Mutating a nanobody against a Spo0A C-terminal domain-containing protein

The target was a sporulation initiation factor Spo0A C-terminal domain-containing protein from Bacillota.

Target sequence: MDTAKAKKALKKLAKQKGISERAVRQEIEIAIQEAMKSPDPQAQAFWKSIPHKGEQPTPEEVITYIADMVKE

Starting nanobody, numbered sequentially rather than by an antibody scheme: QVQLVESGGGVVQAGGSLRLSCAASGSTDRILRVAWYRQAPGNVRRLVAAIVPAVGFTNYEDSVRGRFTISRDNAENTVSLQMNSLKPEDTAIYYCNVRRLGSTNDRVEDSWGQGTQVTVSS

The predicted pose of the binder on its target:
């Protein structure tokens, strides 16, 4: 995992949301856990689309995916 | 399938403002990203702004940062681009783009509007 890429994306998202980078990471960890249980089709579609190596995406994979999605 | 209708384009003097809207209909339950692109005459289509609705994350091309704001309306099927402090170089056809997750094959699908003209006179 490209730690520098994930860190840059985390900083940008934190600034946009007006909260700390630590808080953003925590929100993503919670969101991943909640997505495993959610019946909402739109939420399921987003989380299903995230490439990951394990059984579920890591916060680093999520943050990198979001940053890449808004480029170009 | 998603159908997109842009509105809000027009002619404005430099320093003015416009608000573009993109109304989406059809299969809107799997939207991953909404974006605005623009294409000036003789140039390729370039990203202007994007939003990831699930998390509210936004990004902007450097030349519009601080002047343009992408936002979702209350219905989630409408995304807007507020364009302030417009310059002649912002003159372009603006296209709405929606990226969605396909329902049967888990593939990403892009849909495009037909575009709306923005012309900024000096």
């Amino acid at each position: 995992m490209d730690t520098a890429k994930a860190k840059k994306a985390l900083k940008k998202l934190a600034k946009q949301k007006g909260i700390s980078e630590r808080a953003v990471r925590q929100e993503i960890e919670i969101a991943i856990q909640e997505a495993m249980k959610s019946p909402d089709p739109q939420a399921q579609a987003f989380w299903k689309s995230i490439p990951h190596k394990g059984e579920q995406p890591t916060p680093e994979e999520v943050i990198t995916y979001i940053a890449d999605m808004v480029k170009e | 399938q998603v159908q997109l209708v842009e509105s809000g384009g027009g002619v404005v003097q430099a320093g003015g403002s416009l608000r573009l809207s993109c109304a989406a209909s059809g299969s809107t339950d799997r939207i991953l990203r909404v974006a605005w692109y623009r294409q000036a005459p003789g140039n390729v289509r370039r990203l202007v702004a994007a939003i990831v609705p699930a998390v509210g994350f936004t990004n902007y091309e450097d030349s519009v940062r601080g002047r343009f704001t992408i936002s979702r309306d209350n219905a989630e099927n409408t995304v807007s681009l507020q364009m302030n402090s417009l310059k002649p170089e912002d003159t372009a056809i603006y296209y709405c783009n929606v990226r969605r997750l396909g329902s049967t094959n888990d593939r990403v699908e892009d849909s495009w509007g037909q575009g709306t003209q923005v012309t900024v006179s000096s």

All structures were computed, and each mutation's effect was inferred from the modelled interface, not measured.

1. The CDR1 mutation p.Leu32Met was predicted to impair binding. Leu32 had rested against the target's Ala45, Phe46, Ser49 and Met69, whereas the mutant could not be placed reliably. This largely apolar patch may prefer a branched side chain to a long, flexible one. The starting nanobody remained the working design.

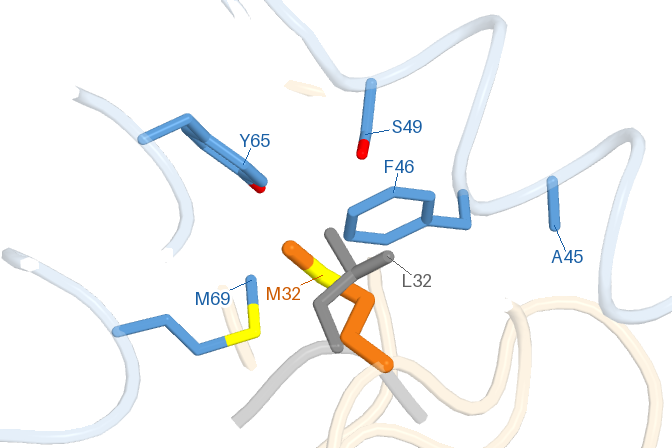
p.Leu32Met, with the old side chain gray, the new one orange, and target Ala45, Phe46, Ser49, Tyr65 and Met69 blue. Dashes in these pictures mark polar contacts in a single prediction; only those that persist from model to model count as bonds in the text.

2. The mutant p.Ile31Lys/p.Phe57Arg was predicted to be damaging and was dropped. Ile31 in CDR1 had only grazed target Gln42, while Phe57 in CDR2 had covered target Lys12, Leu13, Ile66 and Val70. A charge beside those aliphatic residues was a plausible liability, but no dependable complex emerged, and neither mutation was tested alone.

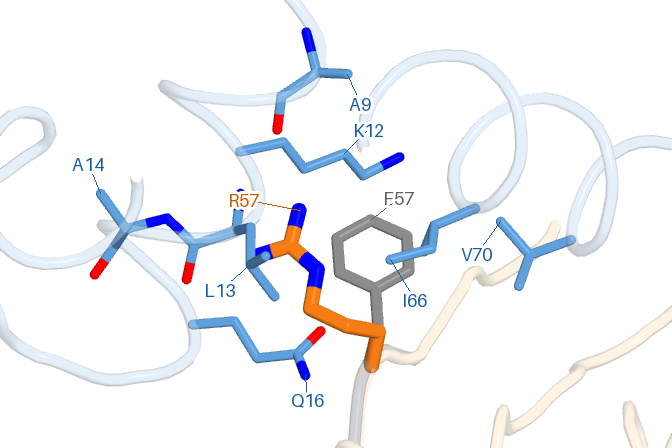
p.Phe57Arg superimposed on the earlier pose, near target Lys12, Leu13, Ile66 and Val70.

3. Combining CDR2 and CDR3 changes, p.Phe57Tyr/p.Leu101Glu was predicted to impair binding and was not kept. It added a hydroxyl to the ring that had faced target Ile66 and Val70, and put a carboxylate where Leu101 had met target Ala45 and Ser49. Either group could be costly to bury, though the mutant's placement was too uncertain to tell.

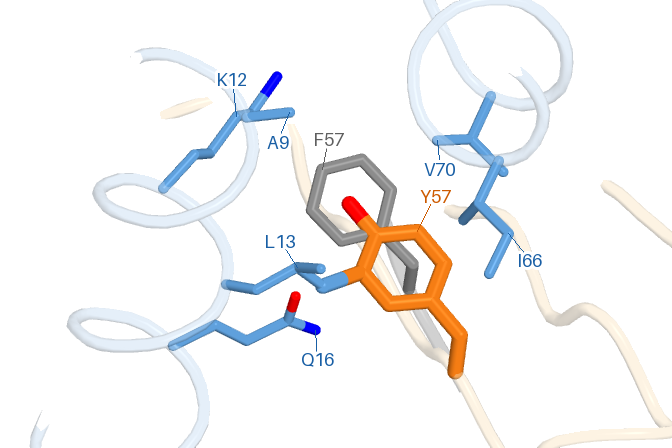
p.Phe57Tyr beside target Lys12, Leu13, Gln16, Ile66 and Val70.

4. The pair p.Phe57Val/p.Arg99Lys was predicted to improve binding and became the working design. Of the phenylalanine's partners, Val57 kept only target Ile66. In CDR3, Lys99 reached target Met69, whereas the arginine had made no lasting contact; meanwhile, binder Val52 lost touch with that methionine. A compact apolar residue at 57, the lysine's aliphatic stem, or both may have improved the fit.

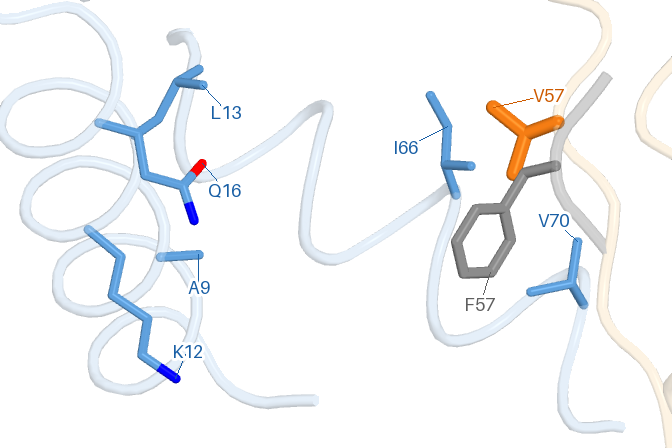
p.Phe57Val with target Lys12, Leu13, Gln16, Ile66 and Val70.

5. With p.Asn59Arg/p.Lys99Phe, binding was predicted to be severely impaired, so the working design stood. Asn59 in CDR2 had lain against target Val70 and hydrogen-bonded to its backbone, and Lys99 had touched target Met69. Bulkier residues may not fit at this end of the target helix, but there was no trustworthy pose to inspect.

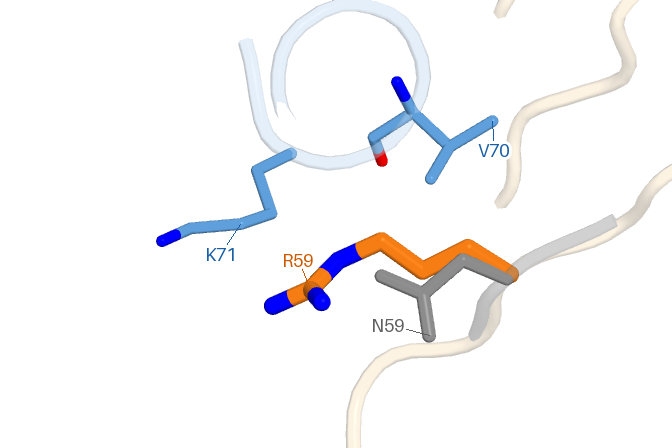
p.Asn59Arg overlaid on the earlier pose, by target Val70 and Lys71.

6. The CDR2 mutant p.Ala54Arg/p.Asn59Asp was predicted to be highly damaging and was discarded. Its orientation on the target was unresolved. Arginine replaced a methyl group that had sat on target Phe46, and aspartate, unlike asparagine, cannot donate a side-chain hydrogen bond to the backbone of target Val70. Either change could have been responsible.

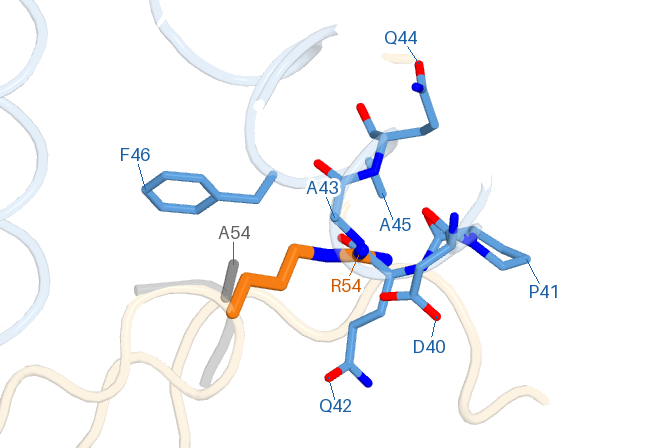
p.Ala54Arg placed on the earlier pose, alongside target Asp40 through Phe46.

7. Together, p.Val52Ile/p.Asp106Gly were predicted to impair binding greatly, and neither was retained. Val52 in CDR2 had contacted target Phe46, while Asp106 in CDR3 had no consistent partner. The mutant found no convincing position on the target. Crowding by the extra carbon or loosening of the loop by glycine were possible, but the contacts established neither.

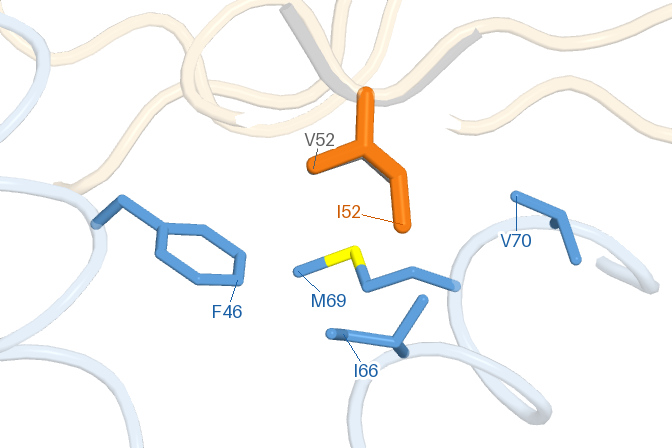
p.Val52Ile mapped onto the earlier pose, with target Phe46, Ile66, Met69 and Val70.

8. In CDR2, p.Pro53His/p.Val55Tyr was predicted to be very damaging and was set aside. Pro53 had brushed target Gln42, and Val55 had leaned on target Ile66. No reliable complex was obtained. Losing the proline may have relaxed the loop, and tyrosine may have been too large for the valine's place.

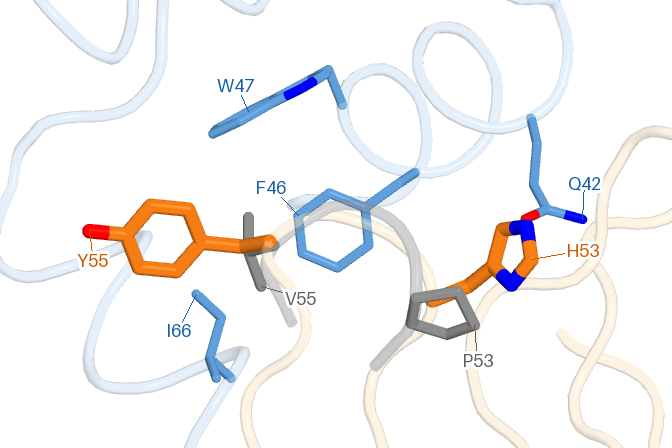
p.Pro53His/p.Val55Tyr laid over the earlier pose, near target Gln42, Phe46, Trp47 and Ile66.

9. The mutant p.Leu32Ile/p.Arg100Trp was predicted to be advantageous, and both mutations were carried forward. Ile32 held on to target Ala45, Phe46 and Met69 but let go of Ser49, and binder Ala54 gained target Ala43. Position 100 in CDR3 had no steady contact before or after. Isoleucine may have suited the apolar patch better, although an indirect effect of the tryptophan could not be excluded.

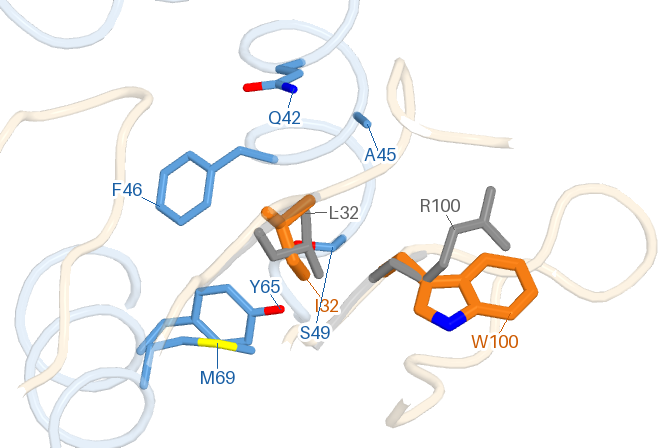
p.Leu32Ile/p.Arg100Trp, with target Ala45, Phe46, Ser49 and Met69.

10. Introducing two glutamines, p.Asp29Gln/p.Leu101Gln was predicted to impair binding and was rejected. In CDR1, Gln29 preserved the contact with target Pro41 and the main-chain hydrogen bond with target Gln42. Gln101 still touched target Lys48 and Ser49 but lost Ala45, perhaps a better partner for apolar leucine. Binder Ala54 also left target Ala43, and a salt bridge from binder Asp106 to target Lys48 disappeared.

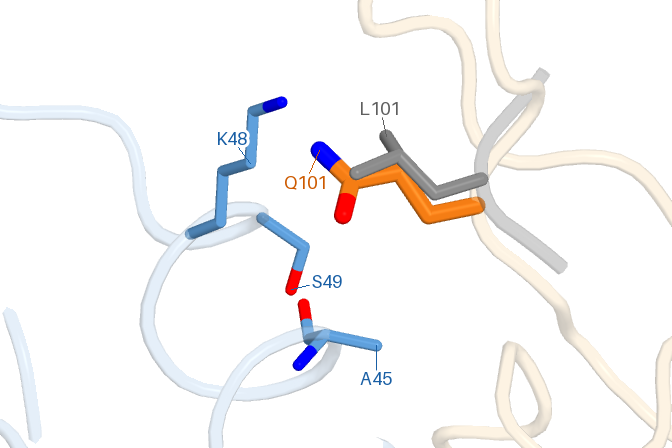
p.Leu101Gln next to target Ala45, Lys48 and Ser49.

11. The CDR1 pair p.Arg30Trp/p.Ile31His was predicted to be strongly damaging and went no further. Trp30 removed a positive charge near target Lys48 and lay against target Pro41, Gln42 and Ala45. The His31 backbone bonded to that glutamine, and binder Ile32 added target Ser49 and Tyr65. However, binder Thr28 and Asp29 lost their backbone hydrogen bonds to Gln42, and Asp29 left Pro41. That anchoring may have mattered more than the new packing.

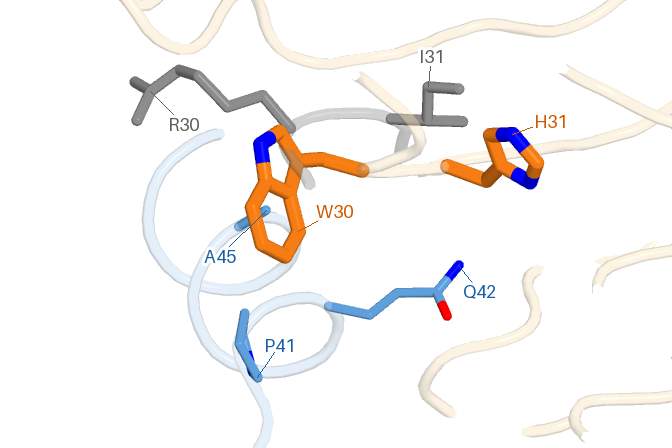
p.Arg30Trp/p.Ile31His beside target Pro41, Gln42 and Ala45.

12. A large impairment of binding was predicted for p.Ile32Gly/p.Val108Tyr, leaving the working design unchanged. Gly32 gave up target Ala45 and Phe46 and scarcely reached Met69. In CDR3, Tyr108 lost the valine's glancing contacts with target Ser49, Tyr65 and Met69. Binder Asp29 traded its backbone bond with target Gln42 for packing. Binder Leu101 now touched target Phe46, but apparently could not make up for the missing isoleucine.

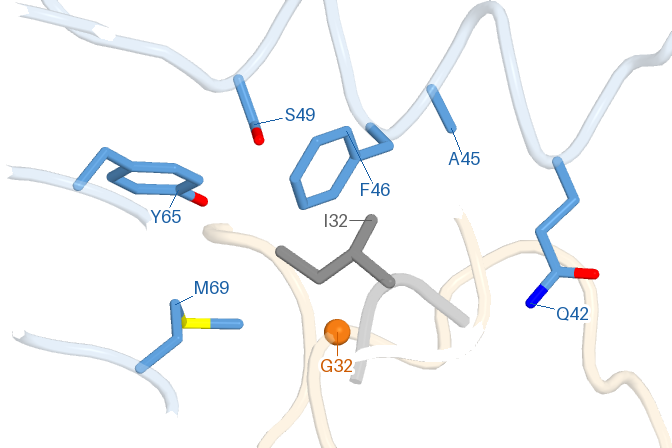
p.Ile32Gly among target Ala45, Phe46, Ser49, Tyr65 and Met69.

13. The CDR2 mutation p.Ala50Pro was predicted to be tolerated, with no clear gain, and was not adopted. Proline sat against target Val70 as alanine had, and binder Val52 regained target Met69. Either small apolar residue seemed to serve.

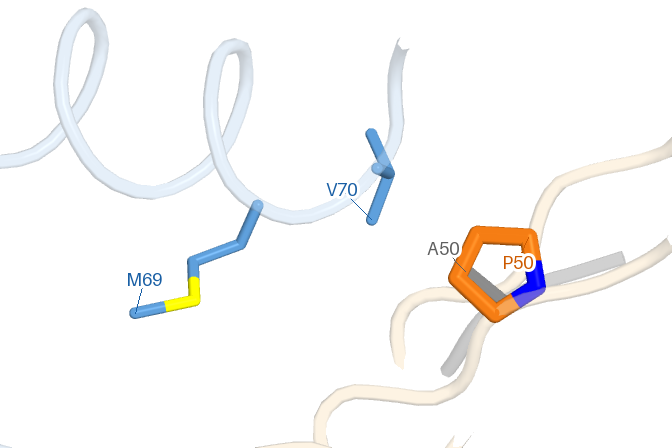
p.Ala50Pro near target Met69 and Val70.

14. In CDR1, p.Val34Tyr was predicted to improve binding and joined the working design. Valine had made no persistent contact, whereas tyrosine hydrogen-bonded to target Gln42, probably thanks to its reach and hydroxyl. Binder Val55 also gained target Phe46. At target Lys48, both the nearby like charge of binder Arg30 and the salt bridge from binder Asp106 were lost. Here the gain could be assigned to a single mutation.

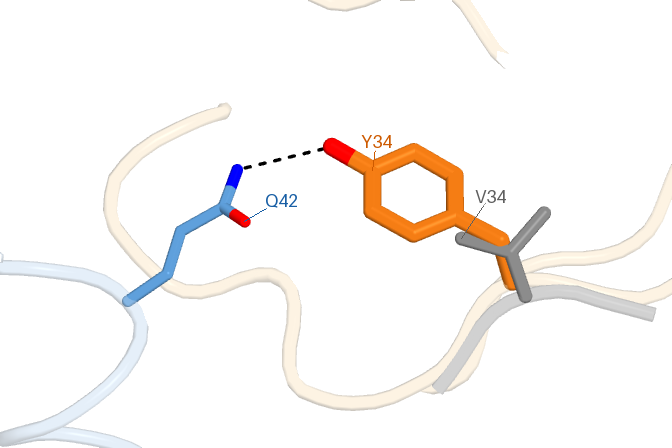
p.Val34Tyr with target Gln42.

15. The mutant p.Tyr34Arg/p.Ala50Lys was predicted to impair binding severely and was abandoned. Arg34 only skimmed target Gln42, losing the hydrogen bond. Lys50 bonded to the target backbone from Met69 to Glu72 and packed along Val70 to Glu72, but binder Leu47, Ala54 and Asn59 lost their packing against target Lys71, Ala43 and Val70, respectively. The long lysine may have made its bonds at the expense of the surrounding fit.

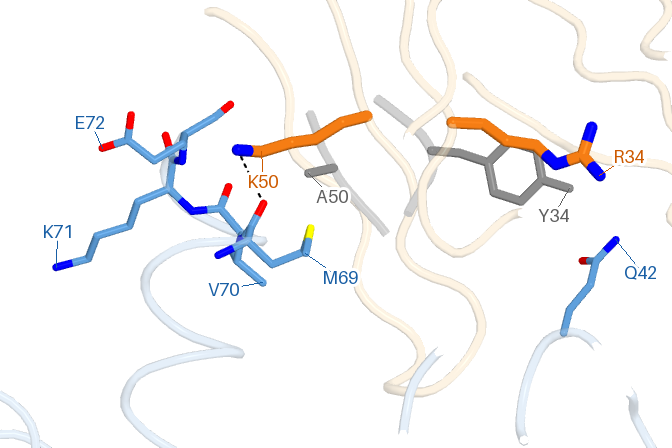
p.Tyr34Arg/p.Ala50Lys with target Gln42 and Met69 through Glu72.

16. The combination p.Tyr34His/p.Leu101Gln was predicted to be damaging and was not taken forward. The shorter histidine no longer engaged target Gln42. Gln101 kept target Ser49 but lost Ala45 and Lys48, and binder Val55 parted from target Phe46. This echoed mutant 10, though glutamine at 101 was never tested alone.

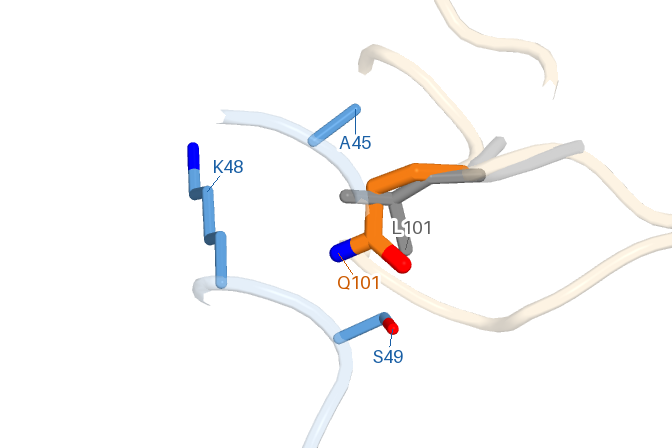
p.Leu101Gln alongside target Ala45, Lys48 and Ser49.

17. In CDR3, p.Asn105Arg was predicted to be neutral for binding, and the working design was kept. Asn105 had touched target Lys48, while arginine found no steady partner. Binder Asp106 recovered its salt bridge to that lysine, binder Arg30 again brought a like charge close, and binder Val108 settled against target Met69. These shifts may have cancelled out.

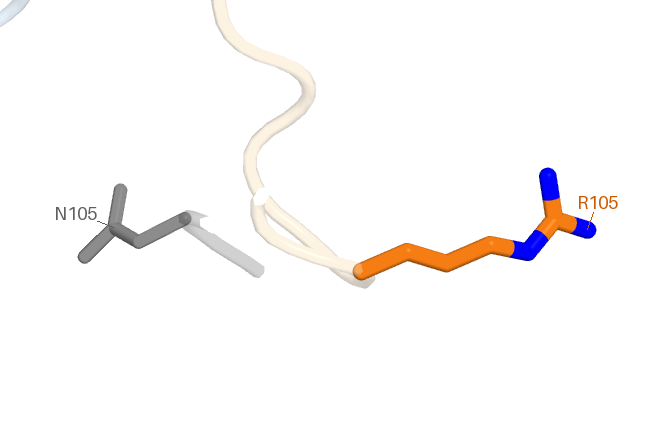
p.Asn105Arg, with the old binder superimposed on the new pose and no target residue near enough to draw.

The best design overall was mutant 14, carrying p.Leu32Ile/p.Val34Tyr/p.Phe57Val/p.Arg99Lys/p.Arg100Trp. Its interface was modelled with confidence, and its predicted binding was greatly improved over the start.

Final sequence: QVQLVESGGGVVQAGGSLRLSCAASGSTDRIIRYAWYRQAPGNVRRLVAAIVPAVGVTNYEDSVRGRFTISRDNAENTVSLQMNSLKPEDTAIYYCNVKWLGSTNDRVEDSWGQGTQVTVSS

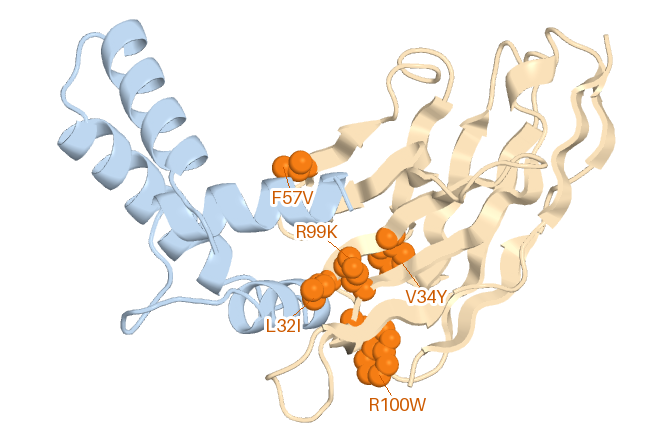
The final complex, with the target pale blue, the binder pale orange and side chains that differ from the start as orange spheres.

Against this target, the predictions favored compact aliphatic side chains over the helical surface formed by Ala45, Phe46, Ile66, Met69 and Val70. The binder supplied branched residues at 32, 52, 55 and 57, alanine at 54, and alanine or proline at 50. Its Lys99 lay against target Met69, and its Leu101 against target Ala45, Lys48 and Ser49.

They also favored hydrogen bonds on either side of that surface. Target Gln42 was held by the binder's Thr28 and Asp29 backbones, by framework Arg72 and by Tyr34, the only gain isolated as a single mutation. At the target's C-terminal end, binder Arg33, Asn59 and Tyr37 bonded to the backbone of Met69, Val70 and Glu72, respectively.

The predictions disfavored methionine at binder position 32. On the weaker evidence of paired mutations, they also disfavored glycine there, charged or bulky replacements in CDR2, polar residues at 101, aromatics at 30 and 31, and arginine or histidine at 34. Extra contacts brought no predicted benefit when they came with the loss of the hydrogen bonds to target Gln42.